Target, a DUF1127 domain-containing protein from Rhodobacterales: MAHYTDISRTAGTGLISVVRNMVEGIRLSFARQRAFTTTYNQLDALSDHELADIGLSRGDILDIARETAARI

Starting design, a 92-residue minibinder: SSAFERKALAHLKEFRKDLRSYIDPKTADEAIDGMIKVVKESGPESRVEKIQVVLALIQIVKKAVKKSGKKLSEKEMKSLRSKLIAGLKDAL

Computed backbone of the complex, before any changes:
Amino acid sequence: MAHYTDISRTAGTGLISVVRNMVEGIRLSFARQRAFTTTYNQLDALSDHELADIGLSRGDILDIARETAARI
Amino acid sequence: SSAFERKALAHLKEFRKDLRSYIDPKTADEAIDGMIKVVKESGPESRVEKIQVVLALIQIVKKAVKKSGKKLSEKEMKSLRSKLIAGLKDAL
């Protein structure tokens, strides 16, 4: 317990960095899942004709949603 | 300043007339101004980014229709959405 009060000098580089990386990784994963789901649903709601007008087929939706999430 | 931006902005000027035929002019103009701002500030470079801008513009139209209080049928909403998308085809 008292050892962690020295976080800013030594334990801060190790333990605080690990915790921050874990929190950031979790938040990034949630943001990517939301981006995937949002993009998938928005594209799925379009007609086949509307998809064609933006250069997509319905078979492309999964790949676009995956790429959108990966860019986050 | 991209071809996407120039073509999208040109279409939004025309789409203003379409939107004003479905909802009150004040709400329509606010929505078009918001859509113009998105196009100018997003700066999409990739195909995926341009598609994301189109999806954002569709959401602005849906919110504007809701704000207007007009009850558009599913068919009317799809027609309005399709007009927006068809006009953006050349920008993509």

The site was mostly helical, combining hydrophobic target residues (L43, L46, I54, L56, I64) with charged ones (E50, D53, D60, E67, R71). All structures and binding outcomes here were computed, and none came from an assay.

On binder helix 3, V48, I51 and L55 lay against the target, Q52 hydrogen-bonded to target T39 and T68, and R47 to the backbone of target G55. On helix 4, R81, S82 and I85 gathered around target E50, and K89 paired with target D53. Each variant was built on the best design so far, the incumbent.

## Variant 1

When E49Q and K89Y were applied to the binder, predicted binding fell sharply. On helix 3, E49 had only grazed target R71, whereas K89 had formed a salt bridge with target D53 that tyrosine cannot make. No reliable pose emerged, plausibly because that charge pair was gone.

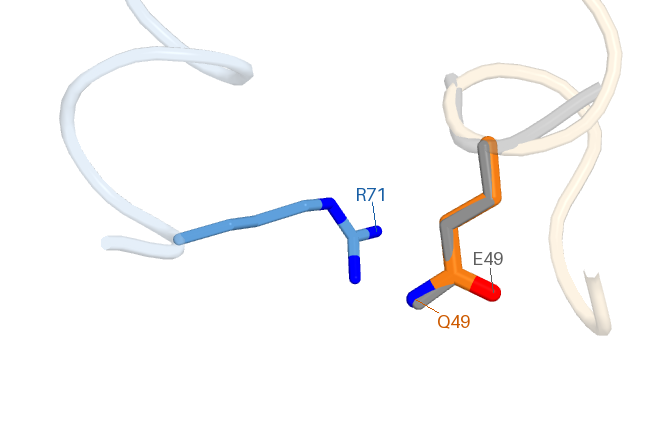
E49Q near target R71, overlaid on the earlier pose, with the old side chain gray, the new one orange and target residues blue. Throughout, dashed lines are the polar contacts of just the one model drawn; a bond that most other predictions lack is treated as absent in the text.

## Variant 2

The binder swaps S46N and A86L left predicted binding about as it was. Loop position 46 brushed target R71 before and after, as helix 4 position 86 did target D53, suggesting that both were peripheral.

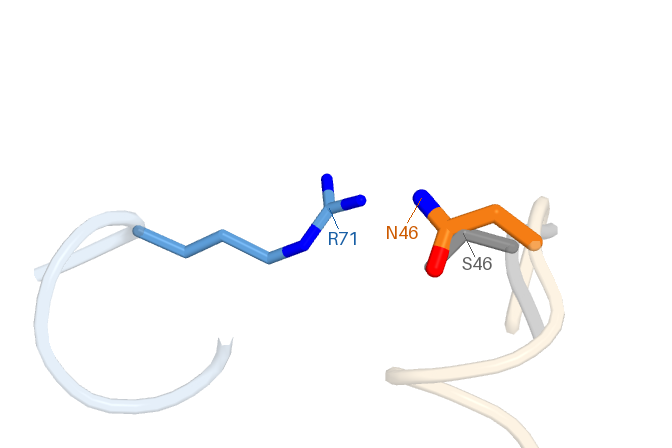
S46N beside target R71.

## Variant 3

R47K and I85V, compared with the incumbent, produced roughly equivalent predicted binding. The hydrogen bond to target G55 disappeared, as did the packing of position 85 against target L46 and E50. The binder adopted another pose, so the tie said little about these swaps in the original arrangement.

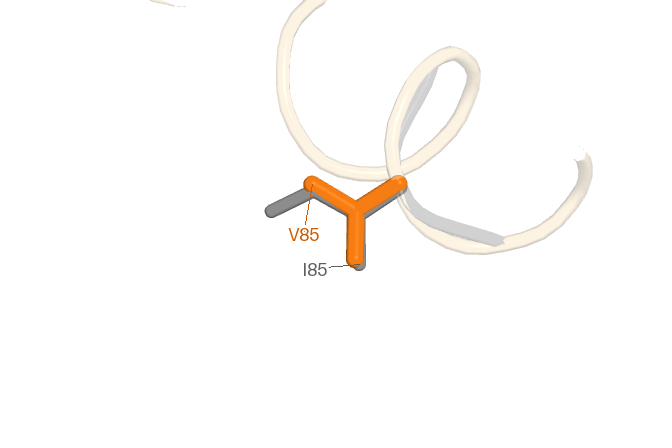
I85V, with the old binder overlaid on the new pose and no target residue close enough to draw.

## Variant 4

With R47Y and V48Y applied, predicted binding went down. R47 had bonded to the target backbone, and V48 had nestled against target E67, T68 and R71. The variant could not be placed with confidence, perhaps because adjacent aromatic rings crowded this end of helix 3.

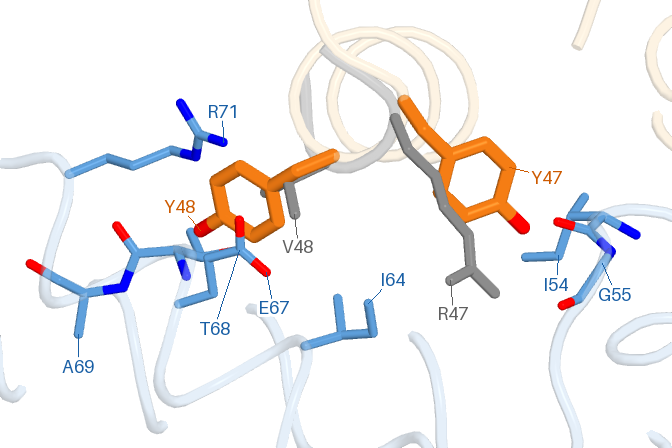
V48Y and R47Y, overlaid on the earlier pose, near target G55, E67, T68 and R71.

## Variant 5

R81I and L92A were predicted to weaken binding greatly. R81 had rested on target L46 and formed a salt bridge with E50, while the binder's terminal L92 had covered target I54. Losing the charge, the hydrophobic cover or both could explain why no dependable pose remained.

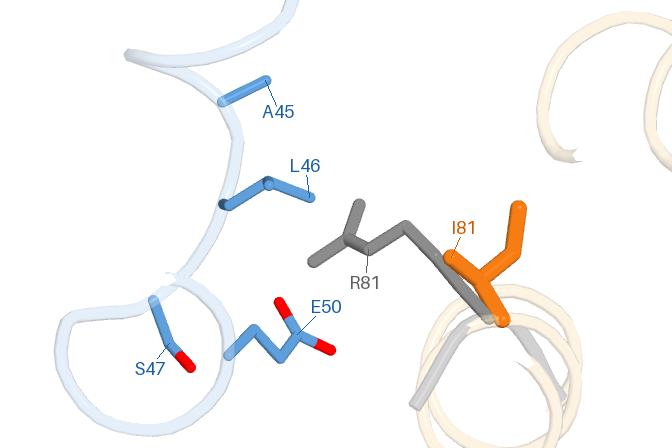
R81I near target L46 and E50.

## Variant 6

K37E and Q52H gave about the same predicted binding as the incumbent. Position 37, on helix 2, made no lasting target contact either way. H52 kept the hydrogen bond to target T68 but merely packed against T39, and binder V48 and I51 lost touch with target T68 and I64, respectively. Histidine thus appeared a tolerable polar substitute.

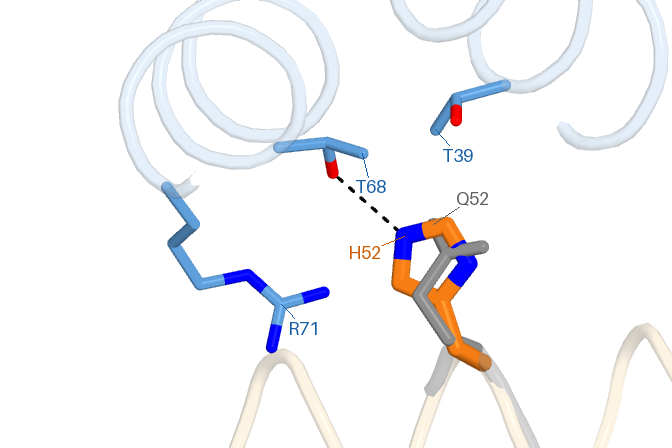
Q52H among target T39, T68 and R71.

## Variant 7

Applying K78V and L92M raised predicted binding, and this variant became the incumbent. Position 78, on helix 4, still only skimmed target E50, and M92 lay on target I54 as leucine had. Elsewhere, binder R47 gained a salt bridge with target D60. Flexible methionine may have let the binder settle differently, though neither swap was tested alone.

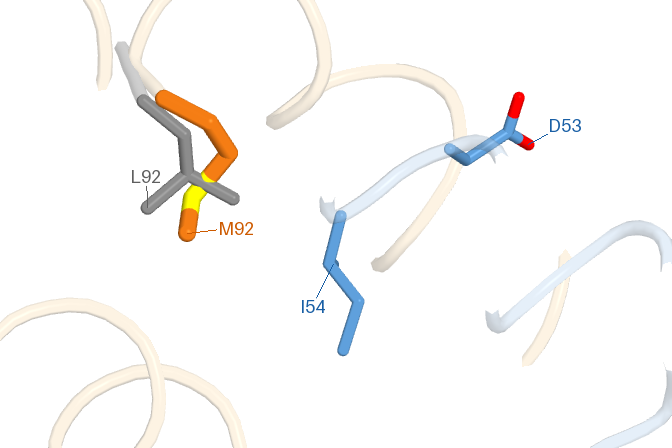
L92M beside target D53 and I54.

## Variant 8

R47M and V48W weakened predicted binding severely. Methionine could not reproduce arginine's bonds to target G55 and D60, and tryptophan was probably too bulky for valine's place against target E67 and R71. The resulting pose was unreliable.

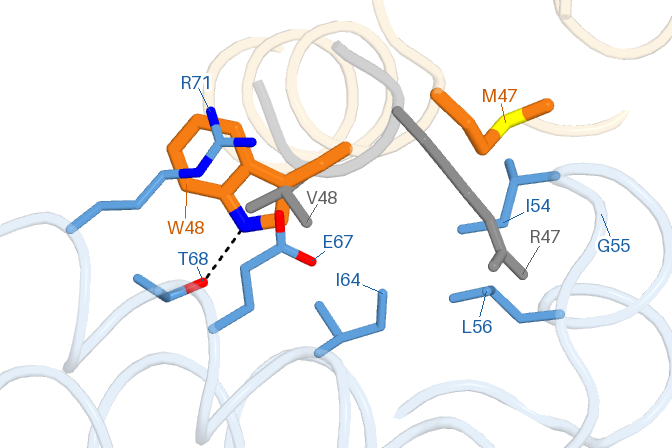
V48W and R47M near target G55, E67 and R71.

## Variant 9

L55F and Q59R, relative to the incumbent, produced far looser predicted binding. On helix 3, L55 had fitted against target Q42 and L43, while Q59 had scarcely reached Q42. Both replacements were larger, so crowding may explain the lack of a credible pose.

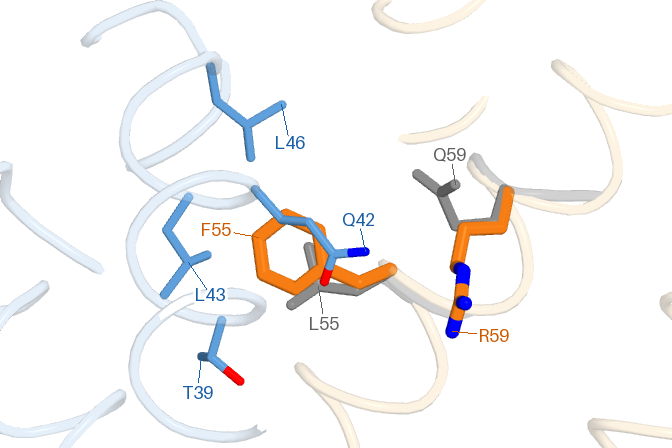
L55F and Q59R, overlaid on the earlier pose, near target Q42 and L43.

## Variant 10

When A86R and K89L were introduced, predicted binding dropped steeply. A86 had sat at the fringe of target D53, and leucine removed the salt bridge from K89 to that residue. With no trustworthy pose, the nearby arginine apparently failed to compensate.

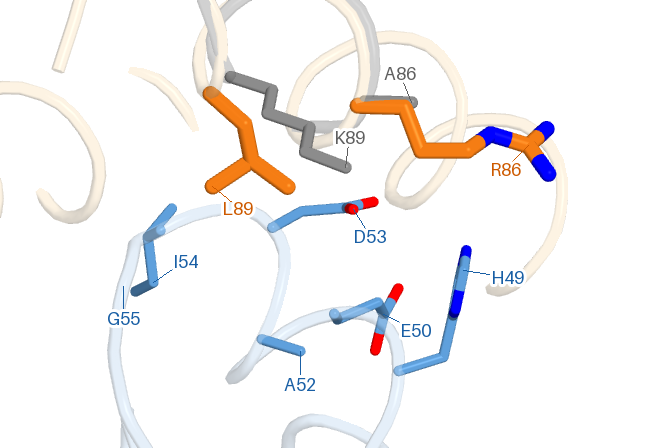
K89L and A86R, overlaid on the earlier pose, near target E50, D53 and I54.

## Variant 11

R81V and K89R were predicted to weaken binding greatly. Valine could not pair with target E50, while arginine kept the charge that had faced target D53 but changed its shape and reach. Either might have contributed to the absence of a well-defined pose.

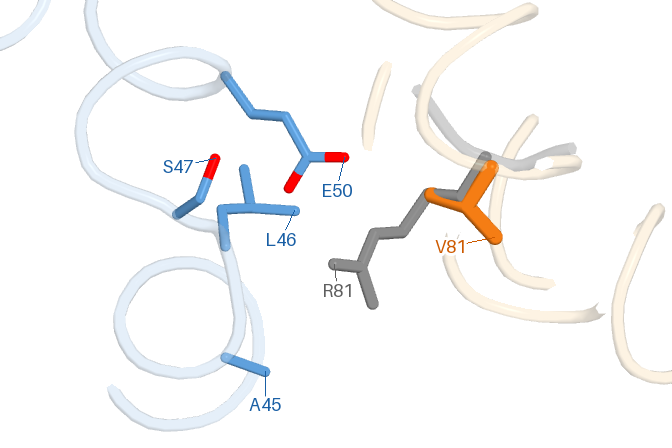
R81V near target L46 and E50.

## Variant 12

V48N and S82K produced looser predicted binding than the incumbent. V48 had packed against target E67 and R71, and S82 had hydrogen-bonded to target E50. In the altered pose, N48 only brushed target Q33 and K82 had no steady partner, so a positive charge at 82 evidently did not secure E50.

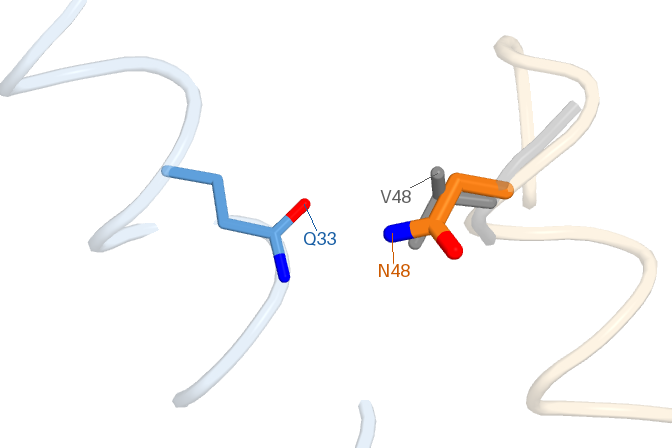
V48N near target Q33, with the old binder overlaid on the new pose.

## Variant 13

With V48I and M92L applied, predicted binding declined. I48 reached target I64 as well as E67 and R71, and L92 still covered target I54, but binder R47 lost its bridge to target D60. That bridge had arrived alongside M92, hinting that methionine supported it, although the larger I48 could also have displaced it.

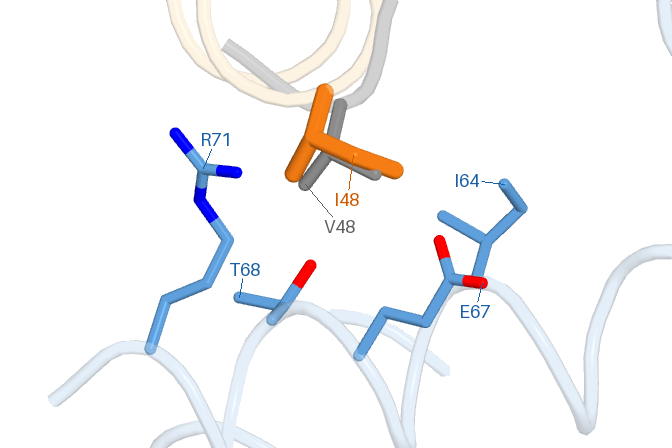
V48I among target I64, E67, T68 and R71.

## Variant 14

K37A and G43H strengthened predicted binding and were carried forward. Neither helix 2 position 37 nor loop position 43 touched the target steadily, before or after, so the contacts did not explain the gain.

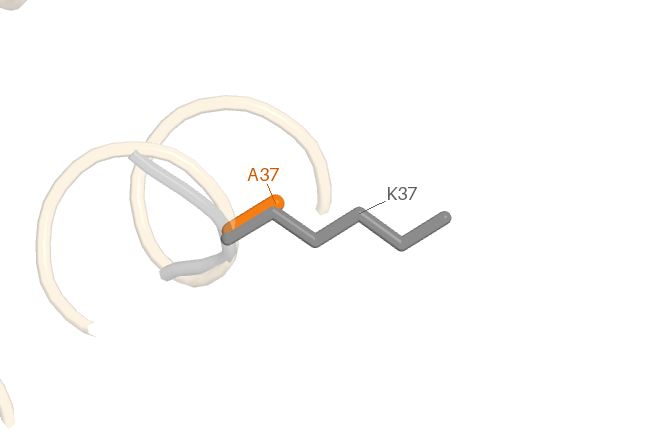
K37A, with no target residue close enough to draw.

## Variant 15

L55K and K89R, set against the incumbent, gave looser predicted binding. The pose changed, and both the packing on target Q42 and L43 and the salt bridge to D53 vanished. Lysine was probably a poor partner for hydrophobic L43, and arginine's retained charge did not preserve the arrangement.

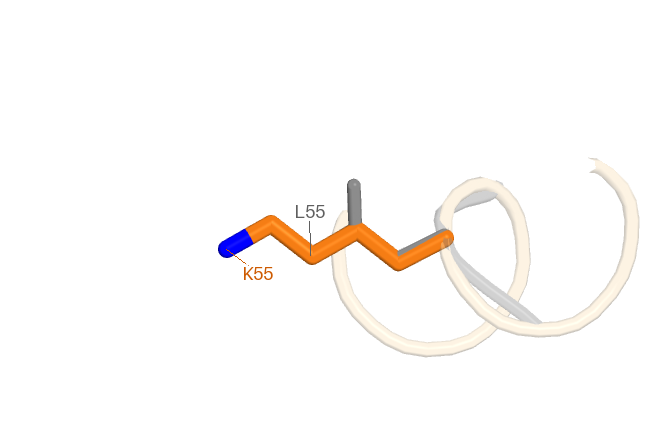
L55K, with the old binder overlaid on the new pose and no target residue close enough to draw.

## Variant 16

When E49P and I51V were applied, predicted binding went up, making this the new incumbent. E49 had by then formed a salt bridge with target R71, which P49 replaced with packing. V51 kept target L56 but traded I64 for L43, while binder R47 gave up its bond to target G55 and settled against L56. Proline is often tolerated in a helix's first turn, and together the swaps may have seated helix 3 more snugly.

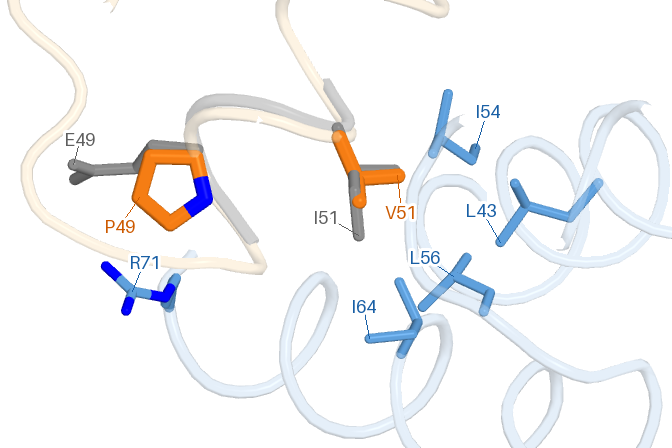
I51V and E49P near target L43, L56, I64 and R71.

## Variant 17

R81L and M92P weakened predicted binding drastically, leaving no convincing pose. Leucine could not sustain the salt bridge to target E50, and proline probably lacked methionine's reach toward target I54.

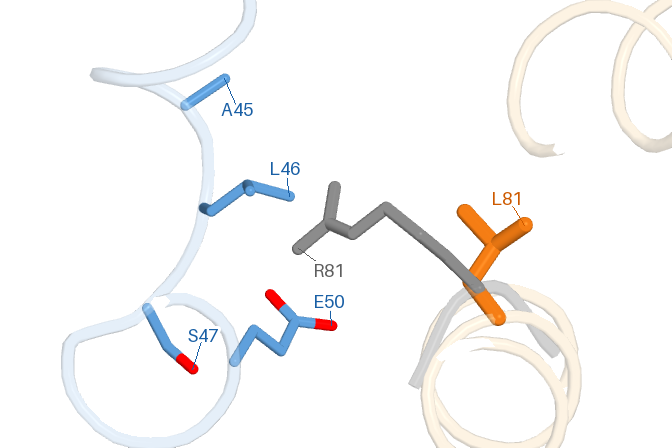
R81L near target L46 and E50.

## The final design

Variant 16 was the best overall, carrying K37A, G43H, E49P, I51V, K78V and L92M. Its predicted binding far exceeded that of the start, and its interface was modelled with confidence.

Final sequence: SSAFERKALAHLKEFRKDLRSYIDPKTADEAIDGMIAVVKESHPESRVPKVQVVLALIQIVKKAVKKSGKKLSEKEMVSLRSKLIAGLKDAM

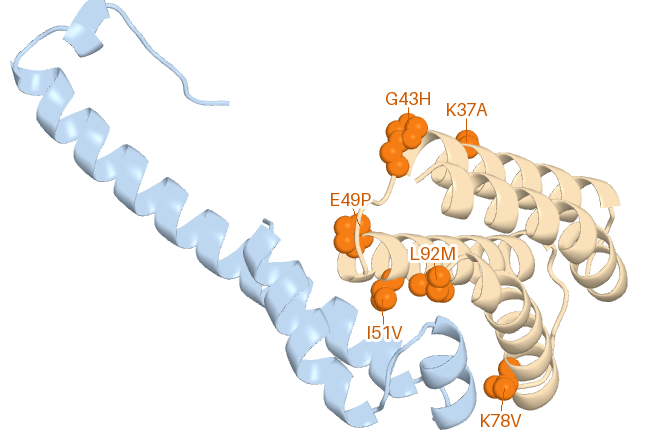
The final complex, with the target pale blue, the binder pale orange and side chains that differ from the start as orange spheres.

## What the predictions favored

On binder helix 4, the predictions favored R81 and K89 opposite target E50 and D53, supported by a small hydrogen-bonding S82 and a hydrophobic I85 against target L46. Every variant that changed 81 or 89 fared worse, even with arginine at 89. At the binder's terminus, methionine was the favored cover for target I54.

On helix 3, they favored compact nonpolar side chains: V48 against target E67 and T68, P49 against R71, V51 against L43 and L56, and L55 against Q42 and L43. Polar glutamine at 52 suited target T39 and T68, with histidine tolerated, and R47 was retained against target L56.

The changes to avoid were larger or polar residues at 48, aromatic or charged residues at 55, and loss of the positive charge at 81 or 89. Because all swaps came in pairs, these preferences remained inferences about individual positions.